User: The target is a flavodoxin-like domain-containing protein: MKTAFVFYSYTGKTRALAEKRAGKEQAELIEIKEKKRRSTVAAYVLGSLAARRQKRAEIEPVAADFADYDKIVVAVPLWAGFPAPAFNSILELLPRGAKVELIITSGSGNSTGSREKTMALAASKGVQIVSYEDVKTAE

The starting nanobody, numbered sequentially along its chain, is: QVQLVESGGALVQPGGSLRLSCAASGFSLEKGLVRWYRQAPGKEREWVAGMSLDEGGPSYEDSVKGRFTISRDDARNTVYLQMNSLKPEDTAVYYCNVQLKPIYWGQGTQVTVSS

Predicted complex (target, then binder):
Amino acid sequence: MKTAFVFYSYTGKTRALAEKRAGKEQAELIEIKEKKRRSTVAAYVLGSLAARRQKRAEIEPVAADFADYDKIVVAVPLWAGFPAPAFNSILELLPRGAKVELIITSGSGNSTGSREKTMALAASKGVQIVSYEDVKTAE
Amino acid sequence: QVQLVESGGALVQPGGSLRLSCAASGFSLEKGLVRWYRQAPGKEREWVAGMSLDEGGPSYEDSVKGRFTISRDDARNTVYLQMNSLKPEDTAVYYCNVQLKPIYWGQGTQVTVSS
Repeated sequence: MKTAFVFYSYTGKTRALAEKRAGKEQAELIEIKEKKRRSTVAAYVLGSLAARRQKRAEIEPVAADFADYDKIVVAVPLWAGFPAPAFNSILELLPRGAKVELIITSGSGNSTGSREKTMALAASKGVQIVSYEDVKTAE
Repeated sequence: QVQLVESGGALVQPGGSLRLSCAASGFSLEKGLVRWYRQAPGKEREWVAGMSLDEGGPSYEDSVKGRFTISRDDARNTVYLQMNSLKPEDTAVYYCNVQLKPIYWGQGTQVTVSS
């Protein structure tokens, strides 16, 4: 079984979760990086607005072919109640029909306010979210 | 091109300590995700510890947290696993691996914790 564990992290909290979970699954860990790191102010203001509007982030090229994996796990932080913009970029990388286990990290551990919109966006890209988990981080 | 060589496995008494080494060649450890696994006879291989790719710090399986410490020496291109307060349950062959597409494994080093 070949597993890709794909994640975006701004403060490192999601990365810590991803490294541990991917280690346990013996998964290939794939970090998604924005071409240009947001300043703290840009993240709180512009990044949060982009997340709520479900806009994509400009990300560095990803060499992985996600059709090559039997299982895909995606982990991203929650910004202003929505997955960070990098999540929307990750969806564009996935083949139609992909089945994804989604992990949303946040200080509250609660993404219910955006869950339906998140599920709908994934479905619109042909991505089926087969597992949805909120994980509370110390952030 | 990638080669991982574990060393430092030994027979040790319960409560004792060992330091395992994983020397890498063919890549820089800073570019690879390095993990430690172990496999006891008749059991499946299990994850023990992993190095972070950045300043996030290492991660550990719950049963070894507080007793084992993973570290790296970039000058020697080597990762270590310091194992303290060893228990008979820690008896296994210990493997390191690195993710560089694909994942590569070392040959393993035997750790035996027994009276």

Expert: Every structure and binding outcome here is predicted, and none is measured.

User: The first variant puts serine in place of Gly57, isoleucine in place of Ser59 and leucine in place of Ile103. Gly57 grazes target Glu19, Ser59 grazes Glu19 and Lys20, and Ile103 has no steady contact. Would this swap improve our hit?

Expert: Yes, a predicted improvement, and it becomes the baseline. Ile59 packs against target Ala16, Glu19 and Lys20, and Leu103 against Glu28. Hydrophobic side chains can cover the carbon stems of charged residues, which may explain the combined gain.

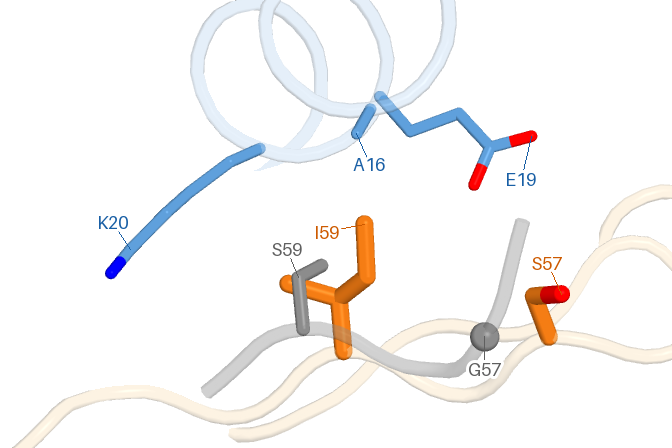
Isoleucine replaces Ser59 and serine replaces Gly57 near target Ala16, Glu19 and Lys20, with old side chains gray, new ones orange and target residues blue. The close-ups each come from a single predicted structure, whose polar contacts are dashed; the discussion ignores those that don't recur across predictions.

User: Ser52 in CDR2 brushes target Arg15 and Glu19. Could phenylalanine in its place cost some grip?

Expert: No, the predicted grip tightens, and this is carried forward. Phe52 lies against target Arg15, Glu19 and Leu29, probably filling space that serine leaves open. Binder Leu33 and Arg35 also settle against Glu19, with Arg35 forming a salt bridge.

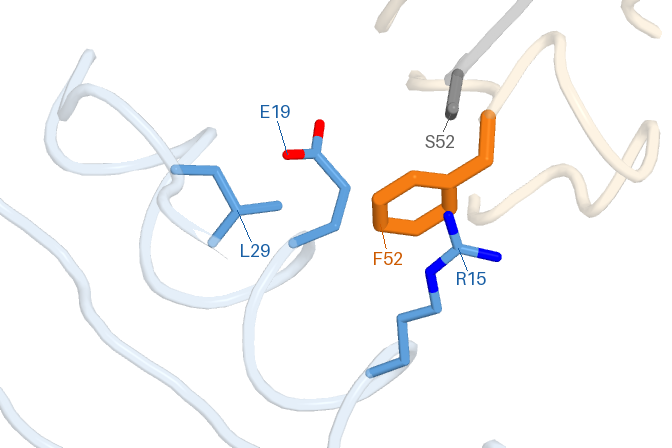
Phenylalanine replaces Ser52 beside target Arg15, Glu19 and Leu29.

User: Alongside that Phe52 packing, binder Asp54 salt-bridges target Arg15. True or false: tryptophan in place of both Phe52 and Asp54 would boost affinity.

Expert: False; predicted affinity goes down, so the baseline stays. Trp52 keeps the packing and hydrogen-bonds to target Glu19, but Trp54 only skims Lys33. The salt bridges from binder positions 35 and 54 disappear, perhaps outweighing a new one from Glu55 to target Lys33.

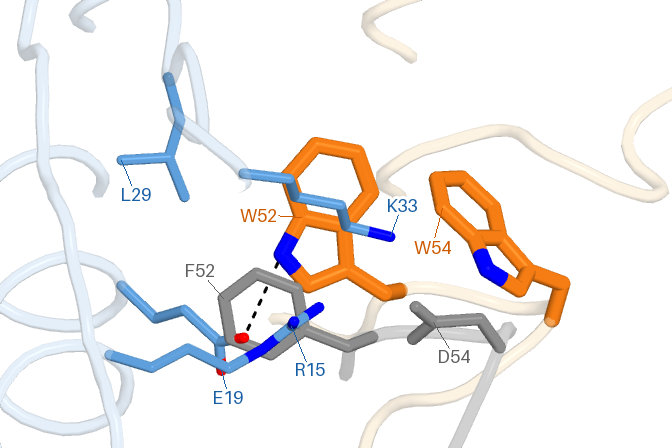
Tryptophans replace Phe52 and Asp54 near target Arg15, Glu19, Leu29 and Lys33.

User: Leu33 and Phe52 both touch target Glu19 and Leu29. Describe the change in affinity with methionine in place of Leu33 and glycine in place of Phe52.

Expert: Predicted affinity falls sharply. Met33 keeps only target Leu29, Gly52 hardly reaches Glu19, and binder Arg35 loses its salt bridge. Removing the ring probably leaves a gap, though methionine may contribute.

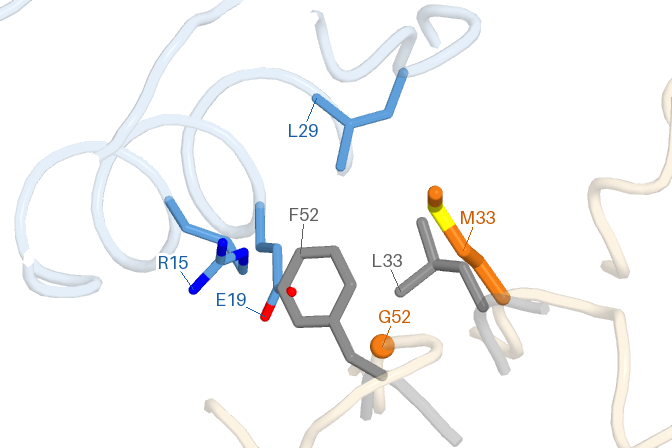
Glycine replaces Phe52 and methionine replaces Leu33 near target Arg15, Glu19 and Leu29.

User: Neither Leu53 nor Pro102 steadily touches the target. Does a variant with proline in place of Leu53 and glycine in place of Pro102 retain less affinity?

Expert: No, it is predicted to hold more, and becomes the baseline. Pro53 makes no steady contact, and Gly102 just brushes target Glu28. Framework residues Tyr37, Trp47 and Trp105 gain packing on target Gly23, Glu19 and Gln26 respectively, while binder Leu33 and Arg35 shed some contacts. The benefit may come indirectly, through loop shape.

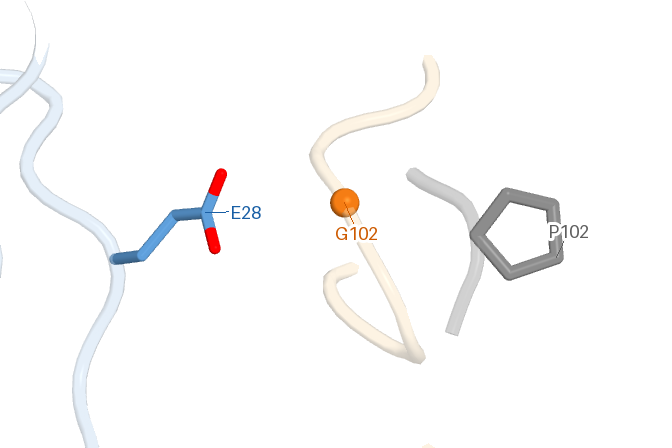
Glycine replaces Pro102 near target Glu28.

User: Target Glu19 pairs with Arg35, grazes Gly50 and meets Phe52, which also covers target Phe7, Arg15 and Leu29. Would aspartate in place of Arg35, histidine in place of Gly50 and tyrosine in place of Phe52 improve our hit?

Expert: No, a large predicted setback, with no reliable binding pose. Aspartate might repel Glu19 and histidine might crowd it, but the three effects cannot be separated.

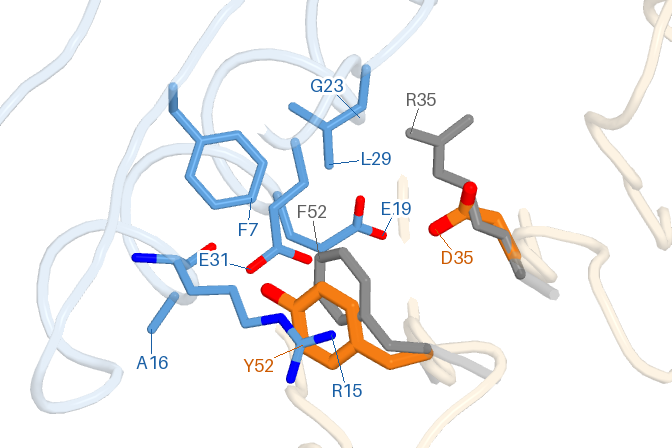
Tyrosine replaces Phe52 and aspartate replaces Arg35, overlaid on the baseline pose near target Phe7, Arg15, Glu19 and Leu29.

User: Arg35 bridges to target Glu19, Asp54 bridges to Arg15 and Lys33, and Ile59 covers Ala16, Glu19 and Lys20. Could glycine in place of Arg35, lysine in place of Asp54 and threonine in place of Ile59 cost some grip?

Expert: Yes, the modelled grip loosens greatly, and the binder's placement becomes uncertain. Removing two complementary charges and setting lysine among positive residues is a plausible cause.

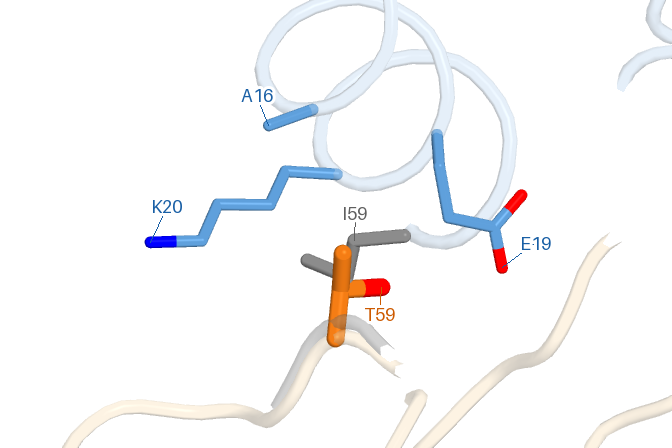
Threonine replaces Ile59, overlaid on the baseline pose beside target Ala16, Glu19 and Lys20.

User: Leu33 rests on target Leu29, while Asp54 pairs with target Arg15 and Lys33. True or false: phenylalanine in place of Leu33 and tyrosine in place of Asp54 would boost affinity.

Expert: False; predicted affinity goes far down. Phe33 still meets Leu29, but Tyr54 finds no steady partner. The lost salt bridges probably matter, although the bulkier Phe33 could too.

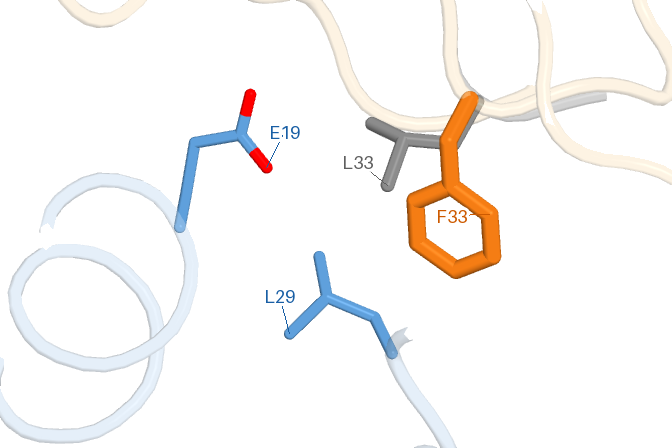
Phenylalanine replaces Leu33 near target Glu19 and Leu29.

User: Gly32 has no steady contact, and Glu55 only skims target Arg15. Describe the change with histidine in place of Gly32 and aspartate in place of Glu55.

Expert: Predicted affinity rises, and both mutations join the baseline. Asp55 salt-bridges Arg15, and binder Arg35 regains a hydrogen bond to target Ala27's backbone. The shorter acid may position its charge better, though His32, without steady contacts, could help indirectly.

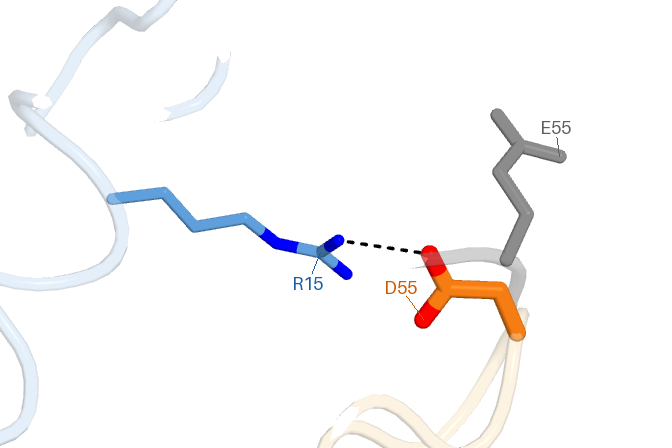
Aspartate replaces Glu55 beside target Arg15.

User: Asp54 still pairs with target Arg15 and Lys33, and Ile59 covers the target helix around Glu19. Does a variant with serine in place of both Asp54 and Ile59 retain less affinity?

Expert: Yes, it is predicted to retain less. Ser54 offers Arg15 only a hydrogen bond, and Ser59 scarcely reaches Glu19. Both charge pairing and packing appear to suffer.

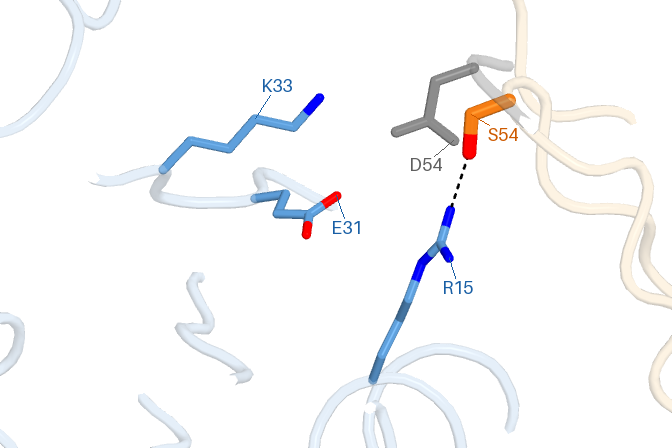
Serine replaces Asp54 near target Arg15, Glu31 and Lys33.

User: Arg35 holds target Glu19 and Ala27, and Phe52 covers Arg15, Glu19 and Leu29. Would tyrosine in place of Arg35 and leucine in place of Phe52 improve on the baseline?

Expert: No, a major predicted setback. No dependable pose emerges, so blaming the lost positive charge or reduced packing at position 52 is only inference.

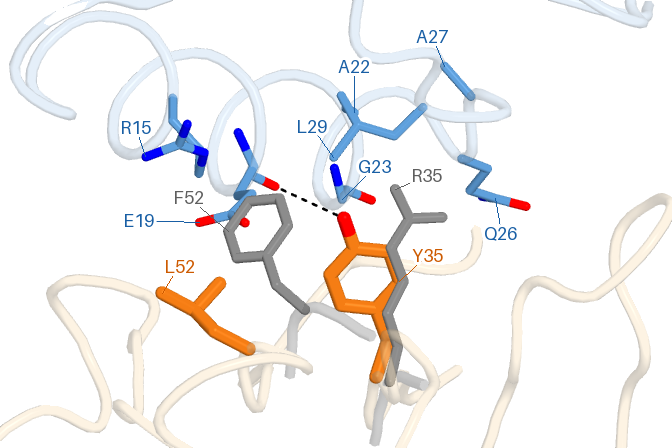
Tyrosine replaces Arg35 and leucine replaces Phe52 near target Arg15, Glu19, Ala27 and Leu29.

User: Ser57 lightly touches target Arg15. Could threonine in its place cost some grip?

Expert: No, the predicted grip stays about as before, and the baseline keeps serine. Thr57 also just brushes Arg15, suggesting that an extra methyl adds little at this edge.

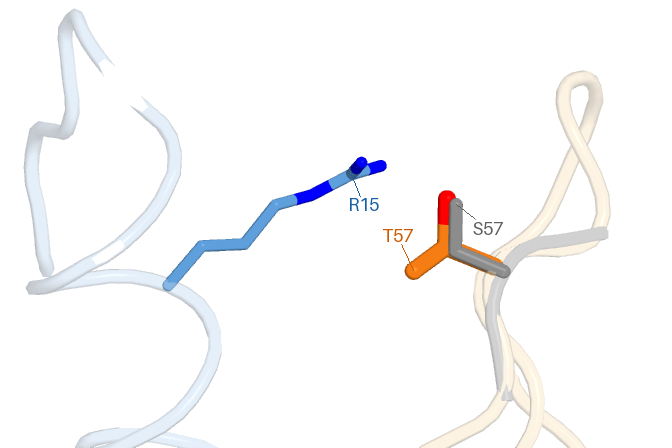
Threonine replaces Ser57 near target Arg15.

User: True or false: threonine in place of Arg35, the partner of target Glu19 and Ala27, would boost affinity.

Expert: False; predicted affinity drops steeply, leaving no trustworthy pose. This mutation isolates Arg35. Short, neutral threonine presumably can neither pair with Glu19 nor reach Ala27's backbone.

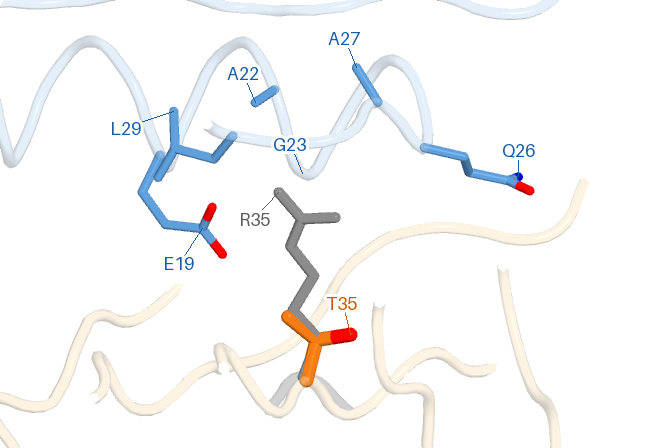
Threonine replaces Arg35, overlaid on the baseline pose near target Glu19, Gly23 and Ala27.

User: Gly102 grazes target Glu28. Describe the change with aspartate in its place.

Expert: Predicted affinity holds roughly steady, so glycine stays. Asp102 gains a salt bridge to target Lys2 but sits near the negative Glu28, so attraction and repulsion may cancel.

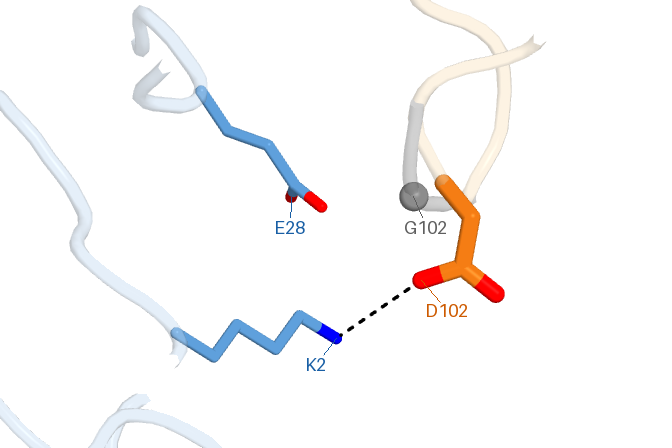
Aspartate replaces Gly102 near target Lys2 and Glu28.

User: His32 lacks steady contacts, while Phe52 lies against target Arg15, Glu19 and Leu29. Does a variant with tyrosine in place of His32 and glutamine in place of Phe52 retain less affinity?

Expert: Yes, far less in the predictions. Tyr32 finds no steady partner. Gln52 touches and hydrogen-bonds to Glu19 but gives up Arg15 and Leu29, and binder Asp54 loses its Arg15 bridge. A polar contact seems a poor substitute for the ring's broad packing.

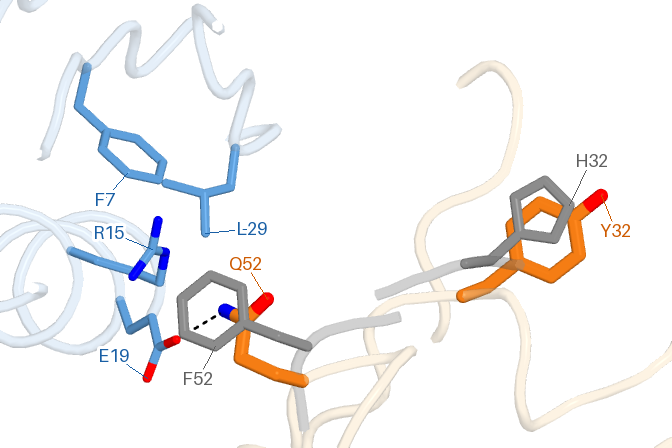
Glutamine replaces Phe52 and tyrosine replaces His32, shown with target Phe7, Arg15, Glu19 and Leu29.

User: Arg35 holds target Glu19 and Ala27, Asp55 pairs with Arg15, and Gln99 rests on Glu28 and Leu29, hydrogen-bonding to Leu29's backbone. Would phenylalanine in place of Arg35, serine in place of Asp55 and valine in place of Gln99 improve our hit?

Expert: No, a severe predicted setback, without a credible pose. Losing Arg35 may be enough, though the other mutations also remove polar partners.

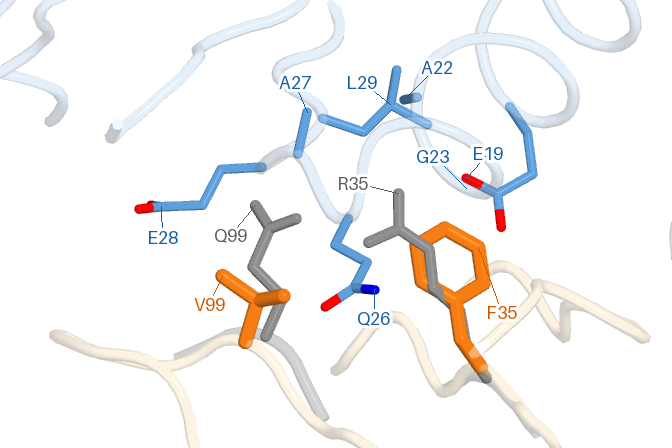
Phenylalanine replaces Arg35 and valine replaces Gln99, overlaid on the baseline pose near target Glu19, Ala27, Glu28 and Leu29.

User: Which design comes out best?

Expert: The last baseline, carrying His32, Phe52, Pro53, Asp55, Ser57, Ile59, Gly102 and Leu103, has a confidently modelled interface and is predicted to bind far better than the start: QVQLVESGGALVQPGGSLRLSCAASGFSLEKHLVRWYRQAPGKEREWVAGMFPDDGSPIYEDSVKGRFTISRDDARNTVYLQMNSLKPEDTAVYYCNVQLKGLYWGQGTQVTVSS

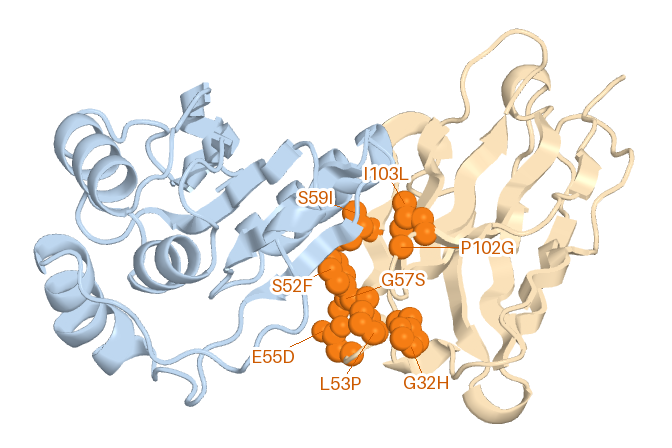
The final complex shows the target in pale blue, the binder in pale orange and side chains changed from the start as orange spheres.

User: What does this target want from a binder?

Expert: The predictions favor surrounding the target's helical Glu19 with a long positive side chain at binder position 35, a phenyl ring at 52 and a branched hydrophobe at 59. Arg35 and Phe52 have single-mutation support, whereas Ile59 changes only alongside other residues. The same caution applies to the favored aspartates at 54 and 55, which face target Arg15, with Asp54 also reaching Lys33.

Binder Leu33, Tyr37, Trp47, Gln99, Leu103 and Trp105 extend the modelled packing along the target from Glu19 to Leu29, and Asp62 pairs with target Lys20. Binder positions 57 and 102 tolerate threonine and aspartate respectively. The predictions argue against replacing Arg35, putting a small or polar residue at 52, or giving up the negative charge at 54.